Researcher: The target is a STAS domain-containing protein from Xylella: MGSETKLHRDGNSLVLSGPLNRDAAIGLWSEIQAQSKSNGVSQLNLAGIKQLDSTGVALLAEVMERIRVQGGSVPTIVAPPAGLKELLAAYRMSSDLQFQP

The starting design is a 92-residue minibinder: HLSKEELLKKIIEVLKESKKKGESFSEREKKELIILIKKLFKRIGFPEFSSKLLVKVIENSSQKEAIKLIKEHLKAIFGKDAEKYIKELLKI

Structure prediction before any mutation:
């Protein structure tokens, strides 16, 4: 299919790009489990994310939770895609994610 | 062990029955839905974090809002899989 969702580490940021959907959740799950155990993650960079649905929101929430448990603090989201805050509010998850002011 | 289709059918039945009875889920209905949803996600091999989203919705939202969000999430997960049951779900 068109673009593939990718995740990589850049310093203290986890960078995601591509669609954040069902296929991303399935395809990236093992890498996300590995990366969320890493120390020093302070940011989630979503500048490359252009499409988002509820499975993407669930994935983001899980990534944030795993990083928080590992490091004791919640990383901040940089460049949230359109619709993210609205989906979080609908699913009662606005407090699960922290945004860069 | 129930198949994904049987689990979807049971979820649909609970949602239909609850909507007929009133405008709120009973506590028994909430517990039943959460159990069925967790079993469904385990059965289909979908990462378990996705069921947590629906658990929050069932626990914290109105019945009407929760039904809407369950429909949207399960539709996103299943795509064209189990289409007969997803179509039935969407009619609720």
């Amino acid at each position: 299919m068109g673009s593939e969702t990718k995740l990589h580490r850049d310093g203290n940021s986890l960078v995601l790009s591509g669609p954040l959907n069902r296929d991303a959740a399935i395809g990236l799950w093992s890498e996300i489990q590995a990366q969320s155990k890493s120390n020093g993650v302070s940011q989630l960079n979503l500048a490359g994310i252009k499409q988002l649905d509820s499975t993407g929101v669930a994935l983001l929430a899980e990534v944030m939770e795993r990083i928080r448990v590992q490091g004791g603090s919640v990383p901040t989201i940089v460049a949230p895609p359109a619709g993210l805050k609205e989906l979080l509010a609908a699913y009662r998850m606005s407090s699960d994610l922290q945004f860069q002011p | 062990h129930l198949s994904k289709e049987e689990l979807l059918k049971k979820i649909i039945e609970v949602l239909k029955e609850s909507k007929k009875k009133g405008e709120s889920f009973s506590e028994r209905e909430k517990k039943e839905l959460i159990i069925l949803i967790k079993k469904l996600f385990k059965r289909i091999g979908f990462p378990e974090f996705s069921s947590k989203l629906l658990v929050k919705v069932i626990e914290n939202s109105s019945q009407k809002e929760a039904i809407k969000l369950i429909k949207e999430h399960l539709k996103a997960i299943f795509g064209k899989d189990a289409e007969k049951y997803i179509k039935e779900l969407l009619k609720i």

How does it sit?

Modeller: All structures and binding outcomes here are computed, with no experiment behind them. The binder's loop residues F46 and P47 lie against target R22, I26, W29 and T55. From binder helix 3, F49 touches target A25, W29, A58, L59 and E62, while L53 and V57 meet target Y91. Binder K52 and K56 form salt bridges with target E62 and D96. From helix 4, L69 rests on target A90 and Y91, and H73 hydrogen-bonds to target S54. Each step mutates the best binder so far, the reference.

Researcher: What does L53D do?

Modeller: It is predicted to impair binding severely. The leucine lies against target A58, Y91 and M93, whereas the aspartate variant has no reliable placement. Burying a charge in that nonpolar patch is probably costly.

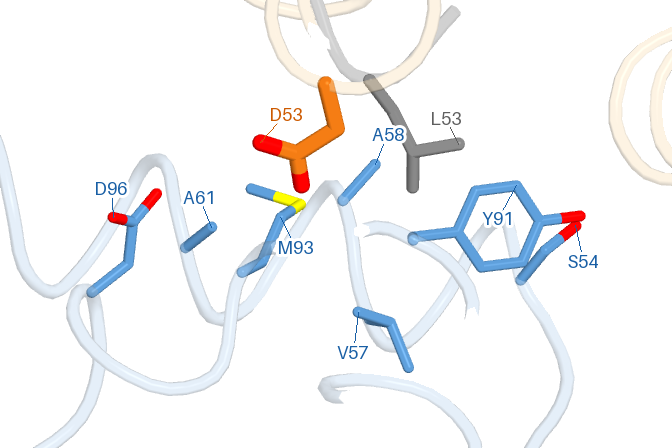
L53D overlaid on the earlier pose near target A58, Y91 and M93, with the old side chain gray, the new one orange and target residues blue. Only one of the repeated predictions is pictured each time, with dashes for its possible hydrogen bonds; the description keeps to bonds found in a majority of the models.

Researcher: And F49E?

Modeller: This is also expected to impair binding greatly, and no dependable complex emerges. Glutamate would replace a ring nestled against target W29 and L59 and bring negative charge near target E62, both plausible penalties.

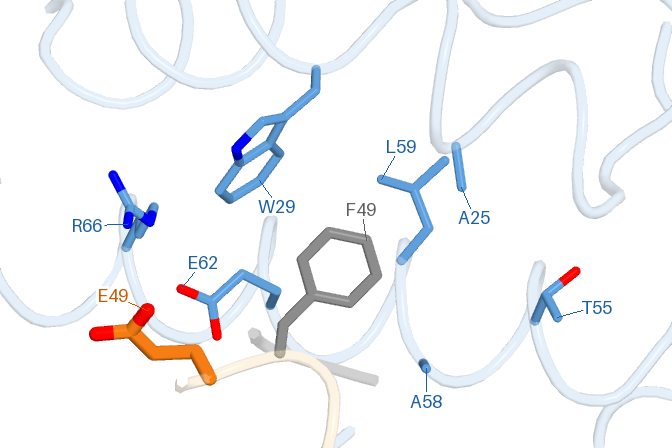
F49E overlaid on the earlier pose, near target W29, L59 and E62.

Researcher: What about L53K/E65D?

Modeller: The pair strongly impairs predicted binding, leaving the binder's position uncertain. Binder E65, on helix 4, only grazes target A90, so a charge at 53 is the likelier cause, though neither mutation is tested alone.

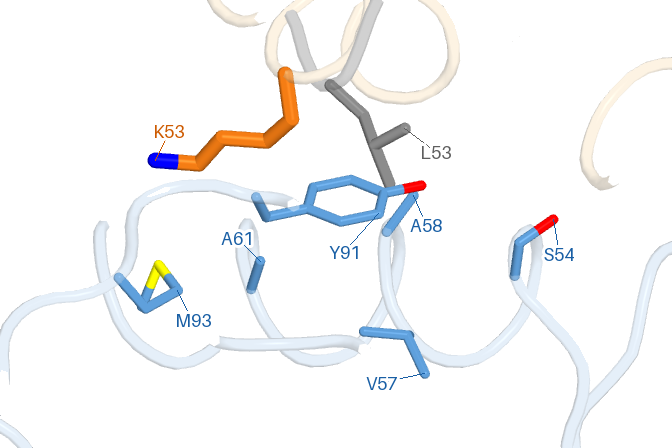
L53K with target A58, Y91 and M93.

Researcher: And L53K/A76G?

Modeller: Again, modelled binding is heavily impaired, with no trustworthy pose. Binder A76 merely brushes target R22 and D53 to T55. Glycine may loosen helix 4, but the shared feature of these variants is a charge replacing L53. The start remains the reference.

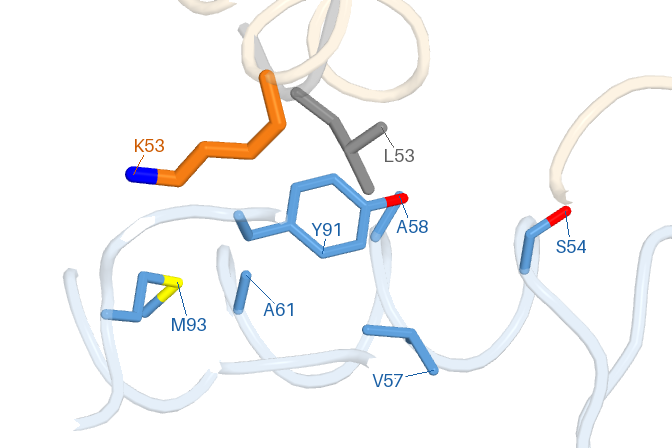
L53K among target S54, A58, Y91 and M93.

Researcher: How does S61L/Y85E fare?

Modeller: It is predicted to improve binding and becomes the reference. Binder loop position 61 trades a hydrogen bond to target R92 for packing against it, perhaps using the arginine's nonpolar stem. Position 85, on helix 5, has no lasting target contact before or after, but an indirect contribution cannot be excluded.

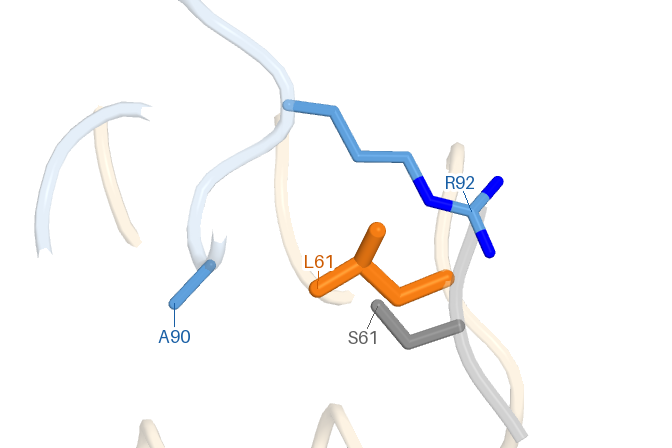
S61L beside target A90 and R92.

Researcher: What happens with A76D?

Modeller: Computed binding improves, and the mutation is kept. Where alanine hardly reached the target, aspartate hydrogen-bonds to the backbone and side chain of target S54 and lies against target D53. Those bonds apparently outweigh the neighbouring like charge and a lost contact between binder I77 and target T55.

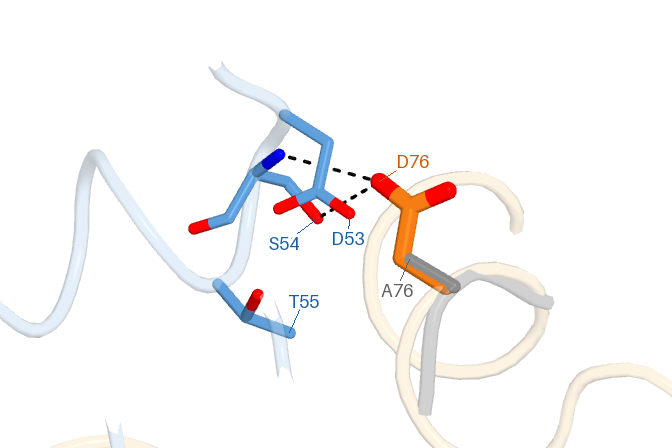
A76D with target D53, S54 and T55.

Researcher: And F49P?

Modeller: Proline is predicted to improve binding, so it carries forward. It gives up target A25 but still meets W29, A58, L59 and E62. Proline often suits the start of a helix, which might help here in helix 3; the contacts alone do not explain the gain.

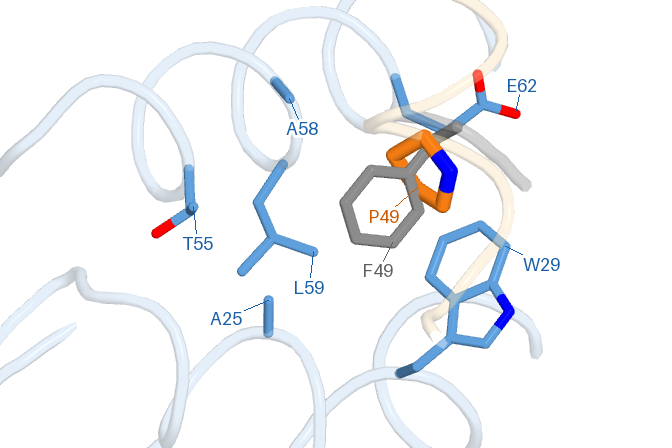
F49P with target A25, W29, A58, L59 and E62.

Researcher: What does P47V do?

Modeller: Predicted binding is essentially unchanged, and the reference keeps P47. Valine loses the proline's contacts with target I26 and W29. Binder F46 may compensate by leaving target R22 for W29, T55 and L59.

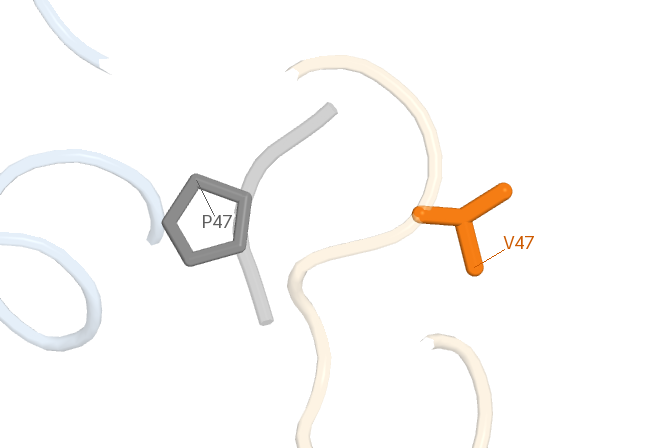
P47V with the old binder overlaid on the new pose and no target residue near enough to draw.

Researcher: And P47S/D76A?

Modeller: Together they are expected to impair binding sharply, with no credible placement. The proline against target I26 and W29 goes, as does the carboxylate bonding to target S54. Since P47 was replaceable by valine, D76A is suspect, but earlier designs dock with A76, so the combination may matter.

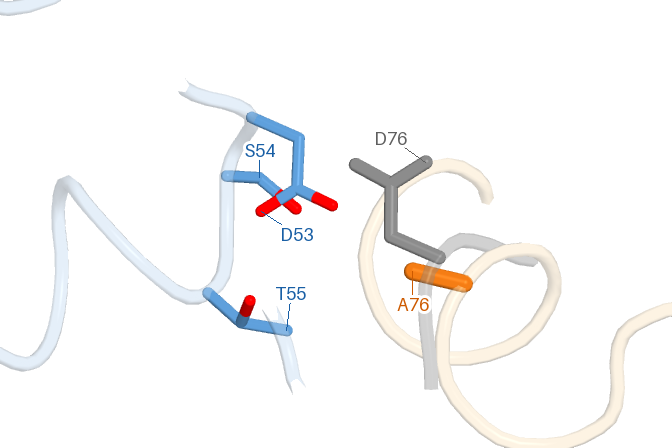
D76A overlaid on the earlier pose, near target D53, S54 and T55.

Researcher: What about F46Y/H73N?

Modeller: This step greatly impairs modelled binding. Tyrosine retains the phenylalanine's contacts with target R22, A25 and I26 and adds T55. Asparagine still hydrogen-bonds to target S54, but loses the histidine's bond to that residue's backbone and its contact with target T55. That loss could be responsible, although the two mutations are not separated.

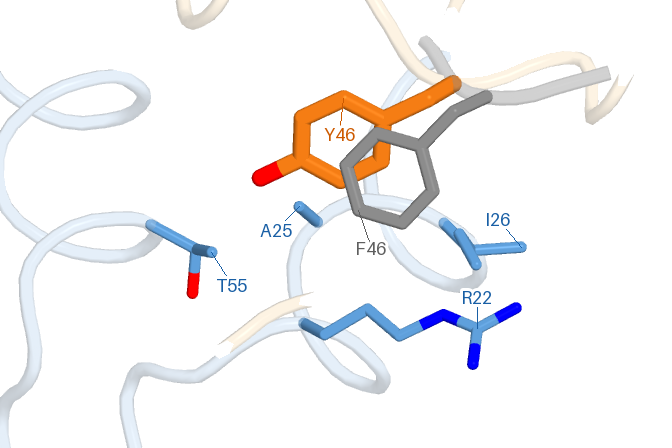
F46Y with target R22, A25, I26 and T55.

Researcher: How does S50M fare?

Modeller: It leaves predicted binding about level and is not kept. The helix 3 serine only skims target A58, while methionine reaches A25, A58 and L59. Losses nearby may cancel the gain: binder P47 leaves target I26, and binder P49 leaves target A58.

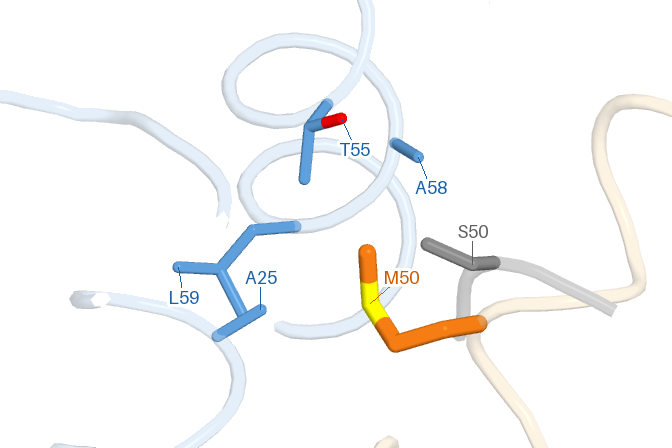
S50M with target A25, T55, A58 and L59.

Researcher: And P47Y?

Modeller: Little change in binding is expected, so the reference stands. Like valine, tyrosine gives up target I26 and W29 without finding a steady partner. Binder F46 again seems to fill in, now against target W29, A58 and L59.

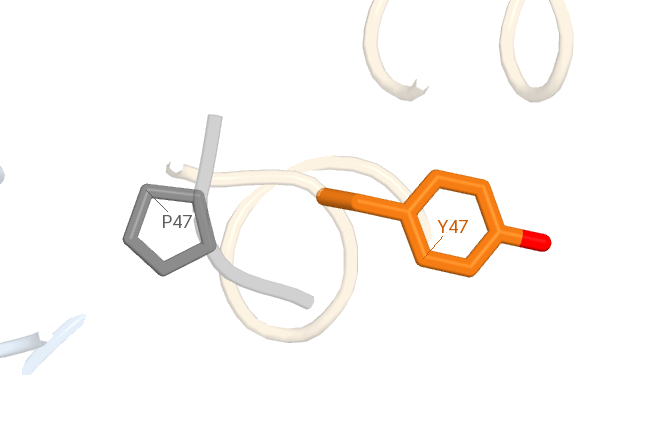
P47Y with the old binder overlaid on the new pose and no target residue within drawing range.

Researcher: What does E65Y do?

Modeller: It is predicted to impair binding substantially. Although binder E65 hardly touches the target at the start, in the current reference it forms a salt bridge with target R92. Tyrosine makes no stable contact, suggesting that the charge pair matters.

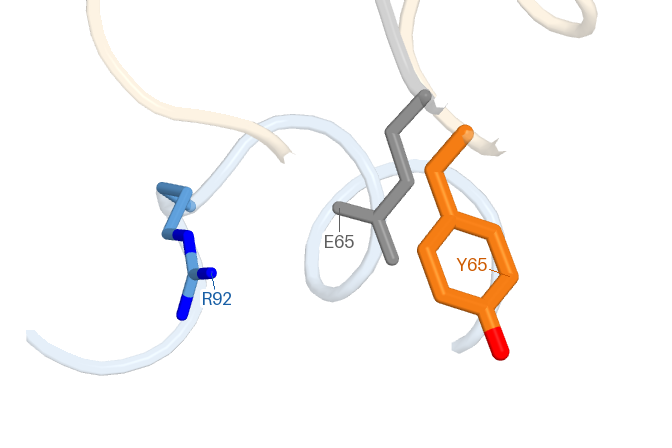
E65Y beside target R92.

Researcher: And I77V?

Modeller: This improves computed binding and gives the new reference. The helix 4 residue keeps its backbone hydrogen bond with target R22 but stops touching target T55, which binder F46 picks up. The smaller side chain may let its neighbours settle better.

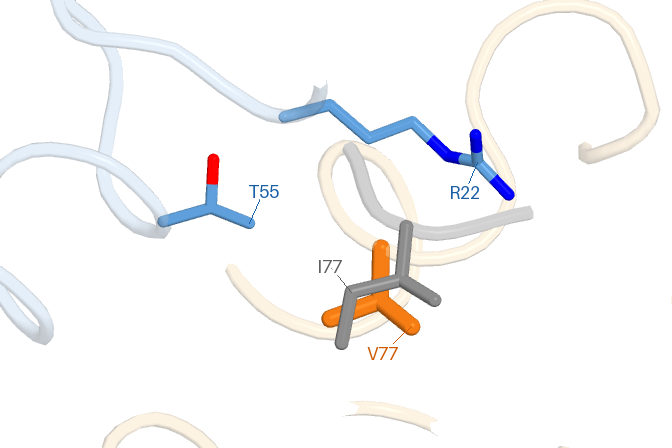
I77V with target R22 and T55.

Researcher: What about E72F?

Modeller: It is predicted to impair binding, so E72 stays. This helix 4 glutamate hydrogen-bonds to target Y91, whereas phenylalanine rests against target S54 and L87. The added packing apparently does not repay the lost polar bond.

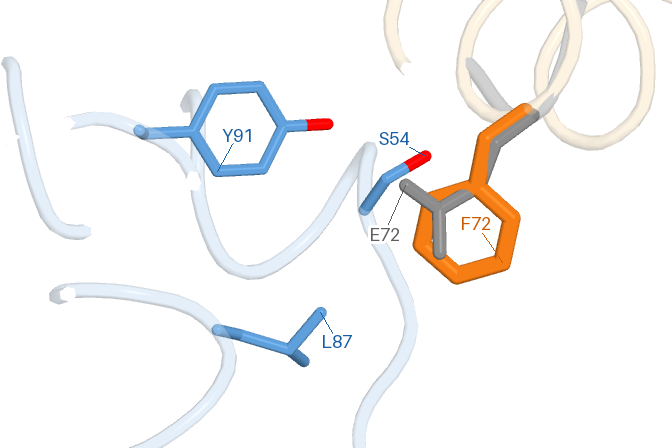
E72F with target S54, L87 and Y91.

Researcher: And L61Y?

Modeller: Modelled binding stays much the same, and L61 is retained. Leucine simply leans on target R92; tyrosine lies against target Y91 and R92 and hydrogen-bonds to the backbone from A90 to R92. Why this brings no benefit is unclear from the contacts.

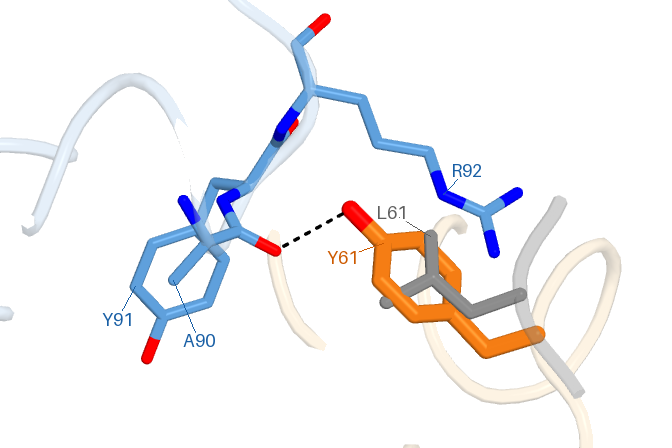
L61Y with target A90, Y91 and R92.

Researcher: How does V77R fare?

Modeller: Predicted binding is severely impaired. Valine makes a backbone hydrogen bond with target R22, but the arginine variant cannot be placed reliably. A long, positive side chain may crowd the site or repel that target arginine.

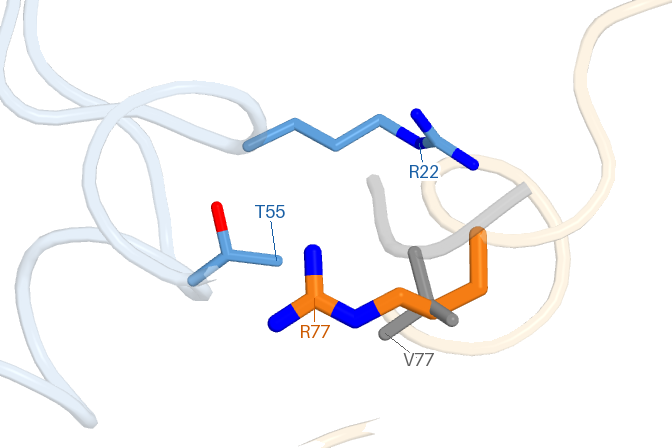
V77R overlaid on the earlier pose, near target R22 and T55.

Researcher: What happens with F46P?

Modeller: Binding is expected to hold steady, and F46 stays. Proline keeps target A25 and I26, drops R22 and T55, and takes up W29. Binder P47 loses its packing, while backbone bonding to target R22 passes from binder V77 to I44 and G45. The loop seems to have a comparable alternative arrangement.

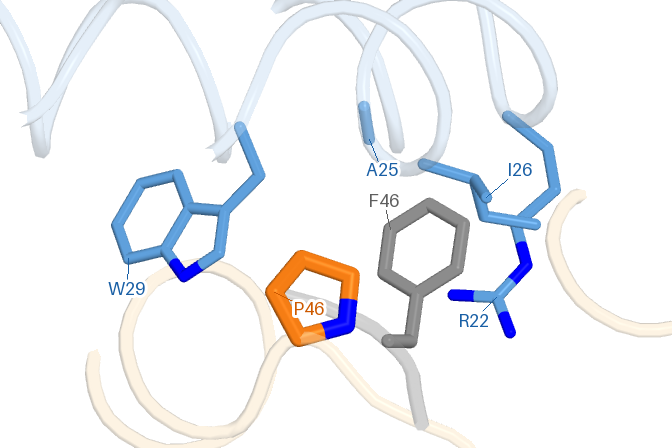
F46P with the old binder overlaid on the new pose, near target R22, A25, I26 and W29.

Researcher: And E48I/K52Y?

Modeller: These helix 3 mutations are predicted to impair binding greatly. Binder E48 only brushes target W29, and isoleucine finds no steady contact. Tyrosine gives up the lysine's salt bridge with target E62 and scarcely reaches target M93 and D96. The lost bridge is a plausible cause, though K52Y is not isolated.

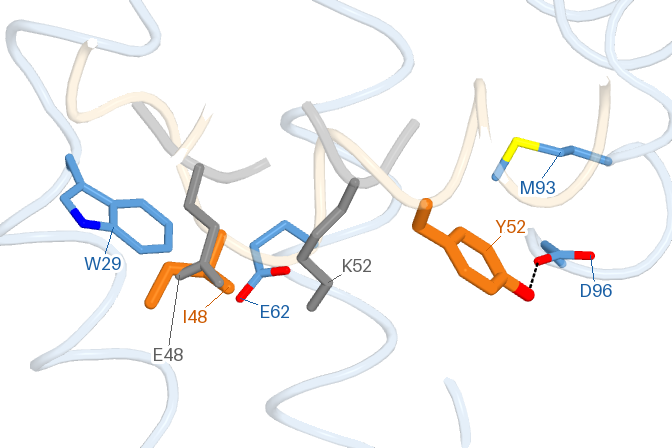
E48I/K52Y with target W29, E62, M93 and D96.

Researcher: Which design ranks best overall?

Modeller: The one carrying F49P/S61L/A76D/I77V/Y85E. It is predicted to improve binding greatly over the start, and its interface is modelled with confidence.

Its sequence is: HLSKEELLKKIIEVLKESKKKGESFSEREKKELIILIKKLFKRIGFPEPSSKLLVKVIENLSQKEAIKLIKEHLKDVFGKDAEKEIKELLKI

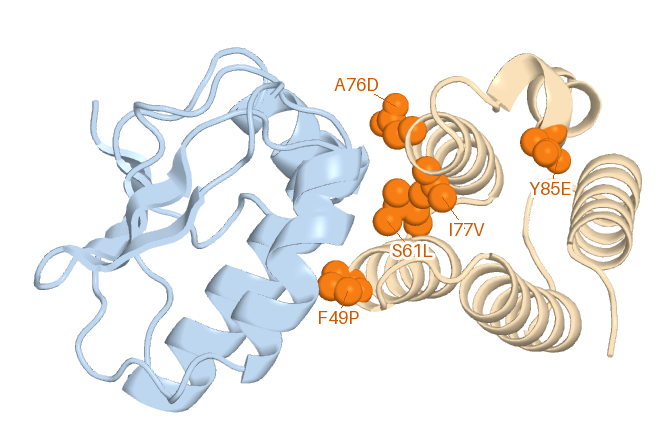
The whole final complex, with the target pale blue, the binder pale orange and side chains that differ from the start as orange spheres.

Researcher: What does this target want from a binder?

Modeller: The predictions favor a nonpolar centre, with binder P49 against target W29 and A58, and binder L53, V57 and L69 around target Y91. Around it they favor matched polar partners: binder D76 and H73 for target S54, binder E72 for target Y91, binder E65 for target R92, and binder K52 for target E62. Binder L61 packs against target R92, though its support, like that for H73 and K52, comes from paired mutations, and tyrosine does about as well there.

Small, nonpolar valine is preferred at binder position 77, while the loop at 46 and 47 tolerates several substitutions. The predictions argue against glutamate at 49, either charge at 53, arginine at 77, and aromatic rings in place of the glutamates at 65 and 72. Extra contacts alone, as with S50M and L61Y, need not improve predicted binding.